# A nanobody against ureidoglycolate lyase

The starting design is a 124-residue nanobody that sits on a mostly loop-built surface of ureidoglycolate lyase from Acetobacteraceae. All structures and outcomes here are computed predictions, not laboratory measurements.

Target sequence: MRSISLRAEAATAENVAPFGTLMGPTAPAPVIRSPFYGDRVALRKPGRFVADDTLEFTVATLERRPLRVVWMERHFLHTQSFFPLGGRPFLMVLAPPGDGELPVLEEARALIFDGSAGLMLHLGTWHEFPLALVDATSLIIAIRRDTARDLQHVQGNEARGPDLDKKDIAARLGVTISVDL

Starting binder: EVQLVESGGGVVQPGRSLRLSCAASGFTFRDYYMHWVRQAPGKGLEWIGNIFFNVLIRYNPSLKSLVTISRDDSTNTLYLQMNSLRAEDTAIYYCARSAEVSLLVKGPGGLAYWGKGTLVTVSS

Backbone model:
Amino acid sequence: MRSISLRAEAATAENVAPFGTLMGPTAPAPVIRSPFYGDRVALRKPGRFVADDTLEFTVATLERRPLRVVWMERHFLHTQSFFPLGGRPFLMVLAPPGDGELPVLEEARALIFDGSAGLMLHLGTWHEFPLALVDATSLIIAIRRDTARDLQHVQGNEARGPDLDKKDIAARLGVTISVDL
Amino acid sequence: EVQLVESGGGVVQPGRSLRLSCAASGFTFRDYYMHWVRQAPGKGLEWIGNIFFNVLIRYNPSLKSLVTISRDDSTNTLYLQMNSLRAEDTAIYYCARSAEVSLLVKGPGGLAYWGKGTLVTVSS
Repeated sequence: MRSISLRAEAATAENVAPFGTLMGPTAPAPVIRSPFYGDRVALRKPGRFVADDTLEFTVATLERRPLRVVWMERHFLHTQSFFPLGGRPFLMVLAPPGDGELPVLEEARALIFDGSAGLMLHLGTWHEFPLALVDATSLIIAIRRDTARDLQHVQGNEARGPDLDKKDIAARLGVTISVDL
Repeated sequence: EVQLVESGGGVVQPGRSLRLSCAASGFTFRDYYMHWVRQAPGKGLEWIGNIFFNVLIRYNPSLKSLVTISRDDSTNTLYLQMNSLRAEDTAIYYCARSAEVSLLVKGPGGLAYWGKGTLVTVSS
């Protein structure tokens, strides 16, 4: 059993870019002024959410769990997004999209989002479910309806569907994966 | 009872370095942003920076090159390393905690608990 340790880093627009788009007030995008509210409203469009059909919004409430990576998942038909509530930080373990059946762990990063910004994943980005760094951490998750349904059907400690590839990475690669804060 | 006790202040020559400590007790230290703030003689409060875990660290842009903030959650201690000290760094240095668990505050206005401060005098 091989051990892999990822040093956690603060998320920035630059280090998020291989995996997705940082969705927050510091995201690099031009200001769009409201024709109705003038300078009291500034809009930015740092990215476009992509989906083939109906979305749903899940509210997840997280307790801390061991900072270990067992599963990673990816989506092909929507750009799943995670938005913090209450300003609490959360940790994402991410690997970039690729052609293979498994994430390239040498390219994986552990990124801490400070609660002021969310993340919109690229199609194909490998990710673990968010990890709380403080108990009672809440996120809004935008997810494709059928993908959320398919996540409930576990087969062999994994889940799959047309938009879902959730794999037991630790078992398939024979590794123990942890995050150092 | 929340307690924050700064130490490590004193008289230092210009160009020297100094490390300040803040011993924290009475709360779950790990769960809070911790802050350093200073007040030069006759001046207002100047926020130096904050830290949550040893990963989310923010500095006042005007001081960023001069200071390093760190913490040890196993000993409930906050640190401020100051390098290449100048006379204008003479100030009382305060350790402070945010009002709420994991509340991000970037300035002195939202800080609920303060130490008594430690005086640093930079003098030749």

Numbering is sequential along each chain, not an antibody scheme, and residues belong to the binder unless labelled as the target's.

In CDR2, F52 rests on target P89 and F53 on target L133 and L181. V55 and L56 share target A10 and I112, while R58 forms a salt bridge with target D114. In CDR1, R30 lies near target R64. Each round edits the baseline, the best design so far.

## CDR2 and its neighbours

Round 1 is R30D/F52V. R30 faces the like charge of target R64, and F52 covers target P89. Were the binder to take on both edits, the predicted result would be a loss of binding, so the baseline stays. No reliable pose emerges. Aspartate should suit a nearby arginine, which makes me suspect the lost ring, but the edits are not separated.

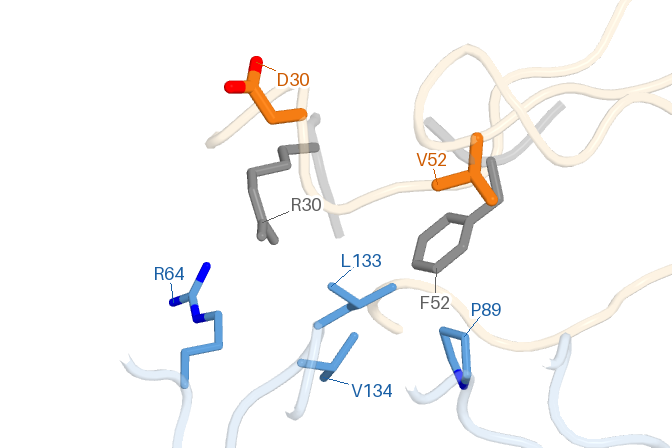
R30D/F52V near target R64, P89, L133 and V134, with old side chains gray, new ones orange and target residues blue. Throughout, dashed lines are the polar contacts of just the one model drawn; the text follows the consensus of the predictions, so the two can differ.

Round 2, F52M/V101Y, replaces the same ring and a CDR3 valine that grazes target R88 and V134. It renders the binder neither more nor less potent in the prediction and is not kept. M52 still meets target P89 and Y101 settles on target V134, while V55 loses target A8. A long, flexible hydrophobe can apparently stand in for phenylalanine.

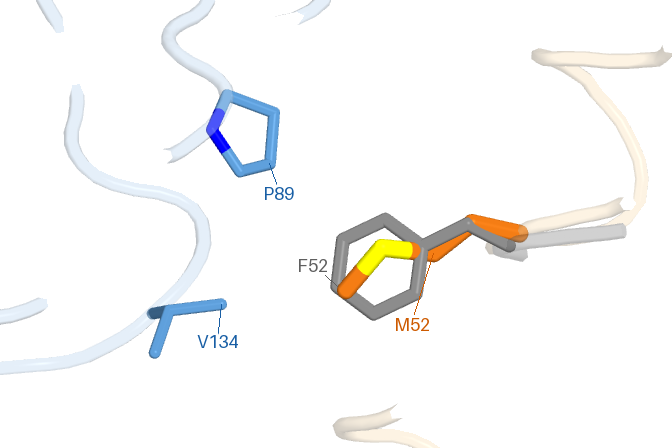
F52M beside target P89 and V134.

Round 3 is V55S, at a valine nestled against target A8, E9, A10 and I112. It likely makes the modelled binder far looser than the baseline and is dropped. The complex has no dependable geometry, but serine probably offers too little nonpolar surface and a hydroxyl that is costly to bury.

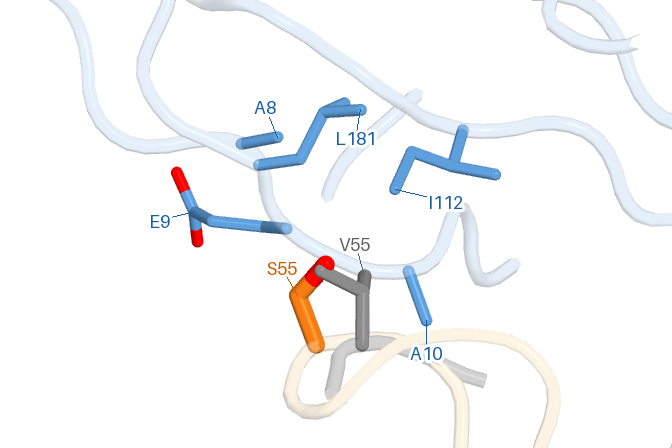
V55S among target A8, E9, A10, I112 and L181.

Round 4, R58P/V101S, changes the arginine paired with target D114 and the valine near target R88 and V134. Here's my read: probably a large loss in predicted affinity, leaving the baseline unchanged. The binder cannot be placed with confidence. Proline removes the charge and may distort the backbone, though serine could share the blame.

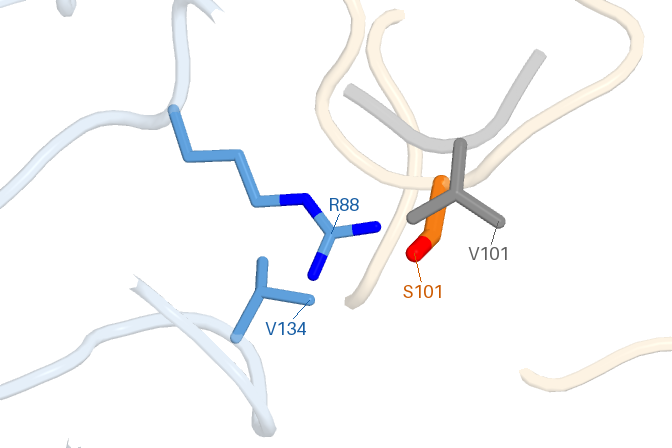
V101S beside target R88 and V134.

## CDR3 and the hydrophobic side of CDR2

Round 5 is S102G, at a CDR3 serine that brushes target G87, R88, P89 and V134. As a result of this edit, computed affinity increases, and G102 enters the baseline. Glycine touches those residues just as lightly, but E100 gains a salt bridge and V101 a backbone hydrogen bond, both to target R88. Removing the side chain plausibly lets the loop settle into a better shape.

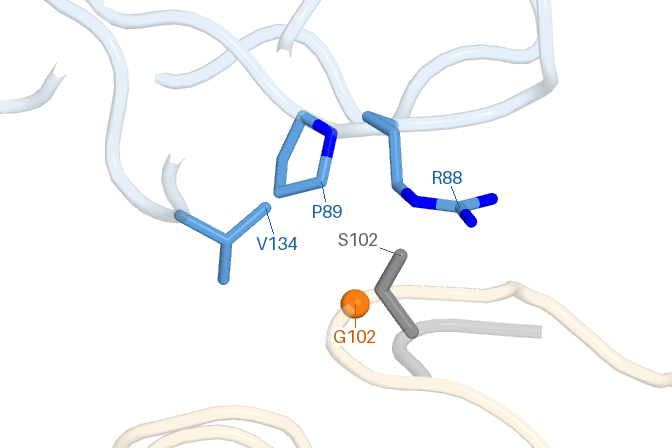
S102G near target R88, P89 and V134.

Round 6, V55E, returns to the valine on target A8, E9, A10 and I112. Were the binder to take it on, the expected result would be a large loss of binding, so valine stays. There is no trustworthy pose to inspect. I infer that a carboxylate is unwelcome on a nonpolar patch, especially beside target E9.

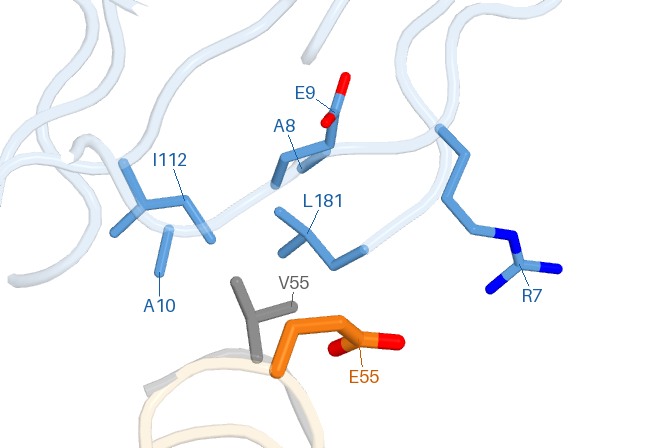
V55E among target R7, A8, E9, A10 and I112.

Round 7 is Y33H/V101L. Y33, in CDR1, skims target D114, while V101 rests on target V134 and hydrogen-bonds to target R88. The pair renders the modelled binder less potent and is discarded. H33 finds no steady partner, and L101 keeps the hydrogen bond but leaves target V134. The E100 salt bridge and R58's packing against target D114 also go, suggesting that one or both edits unsettle their neighbours.

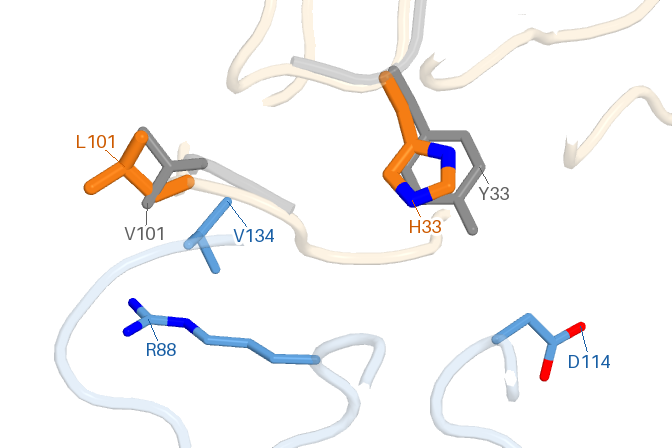
Y33H/V101L with target R88, D114 and V134.

Round 8, V55W/R58K, alters the valine against target A10 and I112 and the arginine bridging to target D114. Relative to the baseline, it likely makes a far looser binder in the prediction, and neither edit survives. No clear binding mode appears. Lysine keeps the charge, so crowding by tryptophan is my first guess.

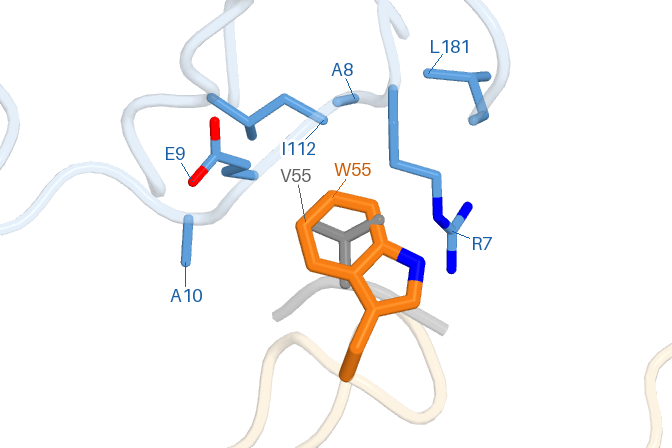
V55W among target A8, E9, A10, I112 and L181.

Round 9 is F53L/V101P. F53 lies on target L133 and L181, and V101 engages target R88 and V134. My read is a probable gain in predicted affinity, and both edits join the baseline. L53 and P101 keep the same partners, so the contacts do not explain the gain. Proline may stiffen CDR3 usefully, or leucine may fit more comfortably.

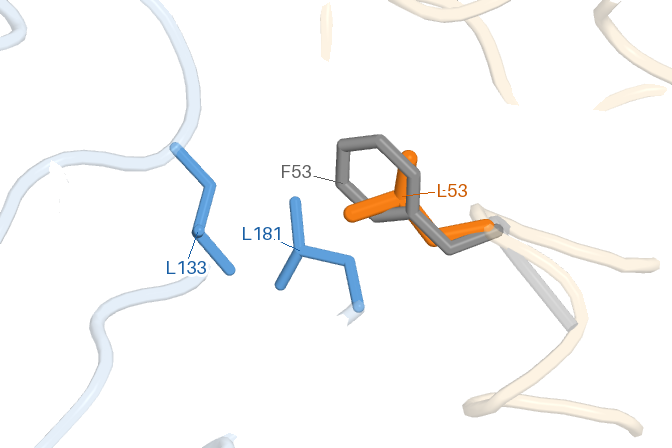
F53L against target L133 and L181.

## Around target I112 and D114

Round 10 is L56Y, at a leucine spanning target A10, I112 and D114. As a result, predicted affinity decreases, and leucine stays. Tyrosine retains those contacts and hydrogen-bonds to the backbone of target I112 and D114. However, F52 loses a contact it has by now made with target L133, and R58 loses its packing on target D114. The larger ring seems to gain its bonds at its neighbours' expense.

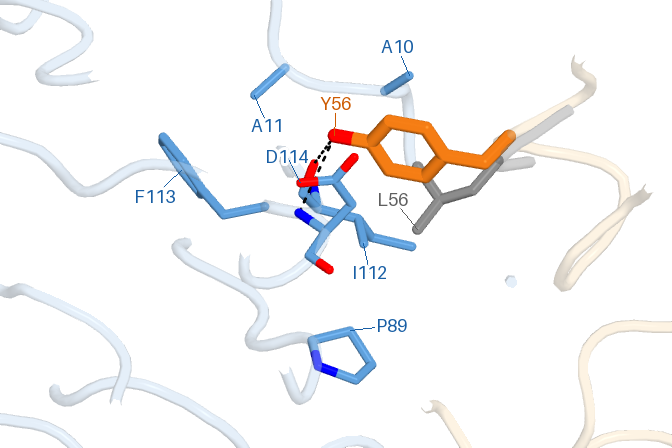
L56Y with target A10, P89, I112, F113 and D114.

Round 11 is L53I/V55I. In this baseline L53 meets target L133 and L181, and V55 meets target E9, A10 and I112. Were the binder to adopt both, we would expect no real change in binding, so the baseline stands. I53 gives up target L133 while I55 adds target A8 and L181, and these shifts may cancel.

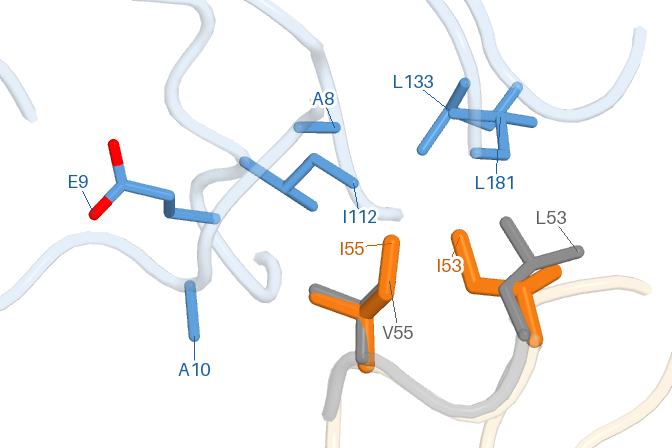
L53I/V55I with target A8, A10, I112, L133 and L181.

Round 12, V55I/E100Y, changes that valine again, along with the glutamate paired with target R88. It leaves the modelled binder neither more nor less potent and is not carried forward. I55 reaches target L181, L53 slips off target L133, and Y100 only grazes target R88. A new hydrogen bond between the backbones of L104 and target G87 may help offset the lost salt bridge.

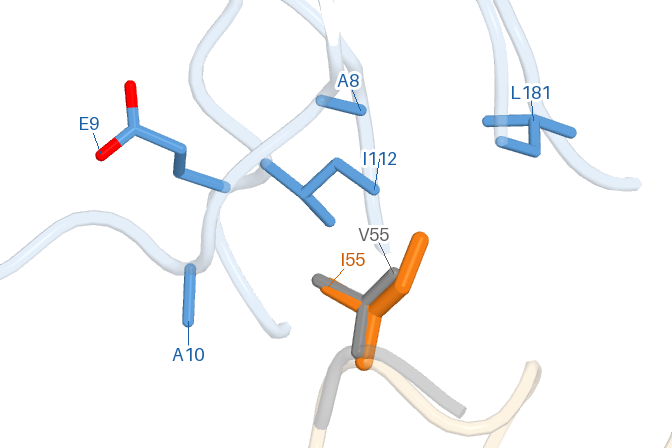
V55I among target A8, E9, A10, I112 and L181.

Round 13, L56S, revisits the leucine on target A10, I112 and D114. It is predicted to make the binder far looser than the baseline and is rejected. Serine scarcely reaches target A10 and I112, and although L104 now leans on target D114, that apparently cannot replace the missing hydrophobic surface.

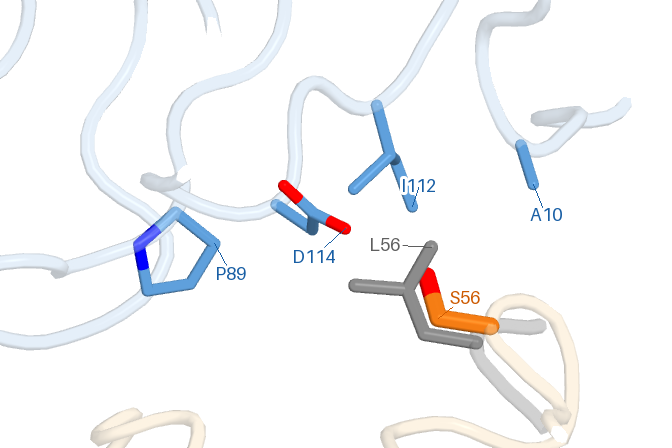
L56S with target A10, P89, I112 and D114.

Round 14, L56Y/L104K, changes the same leucine and a CDR3 leucine lightly touching target G87 and D114. My read is a probable loss in computed affinity, so both leucines remain. K104 forms a salt bridge with target D114, and Y56 repeats its bonds to the target backbone. Yet F52 and L53 both lose target L133, and R58 again loses its packing. As in round 10, extra polar contacts seem not to repay a disturbed fit.

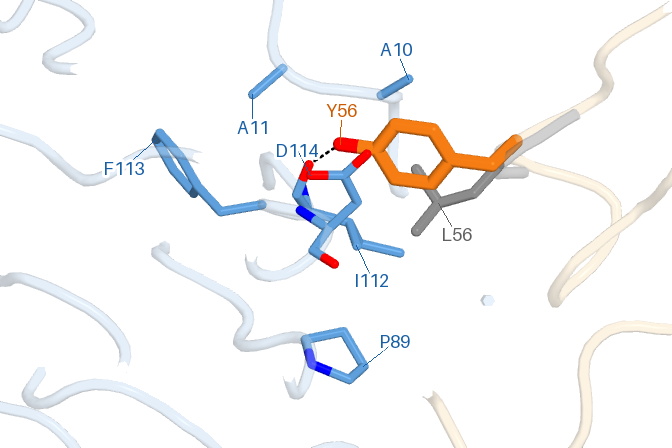
L56Y near target A10, A11, I112 and D114.

## The polar contacts at target R64, R88 and D114

Round 15 is R30Q/G102Y. R30 sits near target R64, and G102 skims target G87, R88, P89 and V134. As a result of the pair, predicted affinity falls sharply, and the baseline is retained. No convincing pose is found. Since glycine outperforms even serine here, tyrosine probably lacks room, though glutamine's part is unknown.

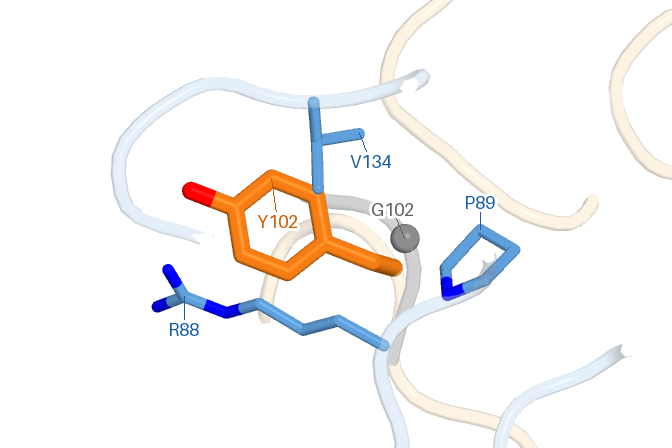
G102Y beside target R88, P89 and V134.

Round 16, R30K/R58Y, replaces the arginine near target R64 and the one bridging to target D114. Were the binder to take on both, the predicted result would be improved binding, so this becomes the baseline. K30 still faces a like charge, while Y58 lies against target D114 and hydrogen-bonds to it. A rigid ring may hold that contact more cheaply than flexible arginine, but neither edit can be credited alone.

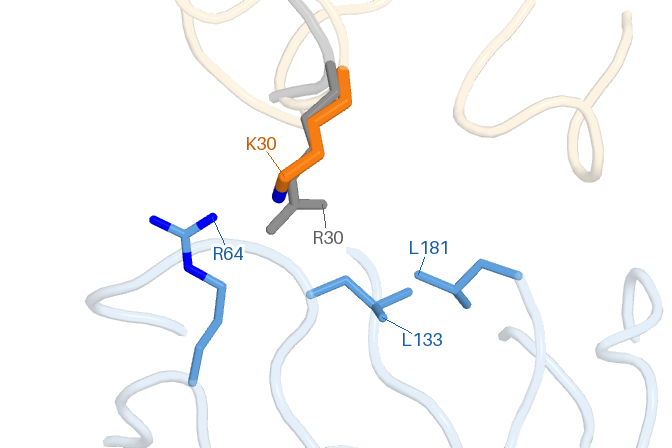
R30K with target R64, L133 and L181.

## The whole interface

The best design carries R30K/F53L/R58Y/V101P/S102G and is predicted to bind far better than the start.

Final binder: EVQLVESGGGVVQPGRSLRLSCAASGFTFKDYYMHWVRQAPGKGLEWIGNIFLNVLIYYNPSLKSLVTISRDDSTNTLYLQMNSLRAEDTAIYYCARSAEPGLLVKGPGGLAYWGKGTLVTVSS

Its confidently modelled interface keeps the CDR2 core, with salt bridges from D31 to target R64 and from E100 to target R88. P101 rests on target V134, and L103 on target G87 and R88.

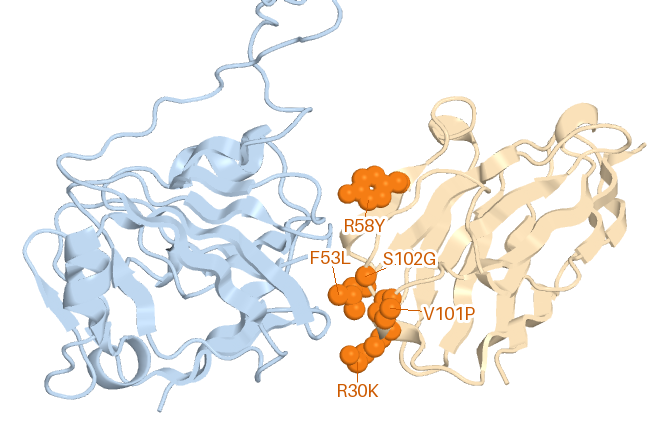
The final complex, with the target pale blue, the binder pale orange and side chains that differ from the start as orange spheres.

The predictions favor a closely fitted hydrophobic CDR2. Position 55 wants valine or isoleucine and position 56 leucine, both against target A10 and I112. Phenylalanine or methionine serves at 52, over target P89, and leucine at 53, over target L133 and L181. Tyrosine at 58 suggests that target D114 can be satisfied without a salt bridge. In CDR3, they favor glycine at 102, with proline at 101 supported only alongside L53.

They disfavor serine or glutamate at 55, and serine or tyrosine at 56. Valine at 52, tryptophan at 55, proline at 58 and tyrosine at 102 also look risky, though each comes only with another edit. On this surface, preserving the nonpolar fit appears to matter more than adding hydrogen bonds or charge pairs.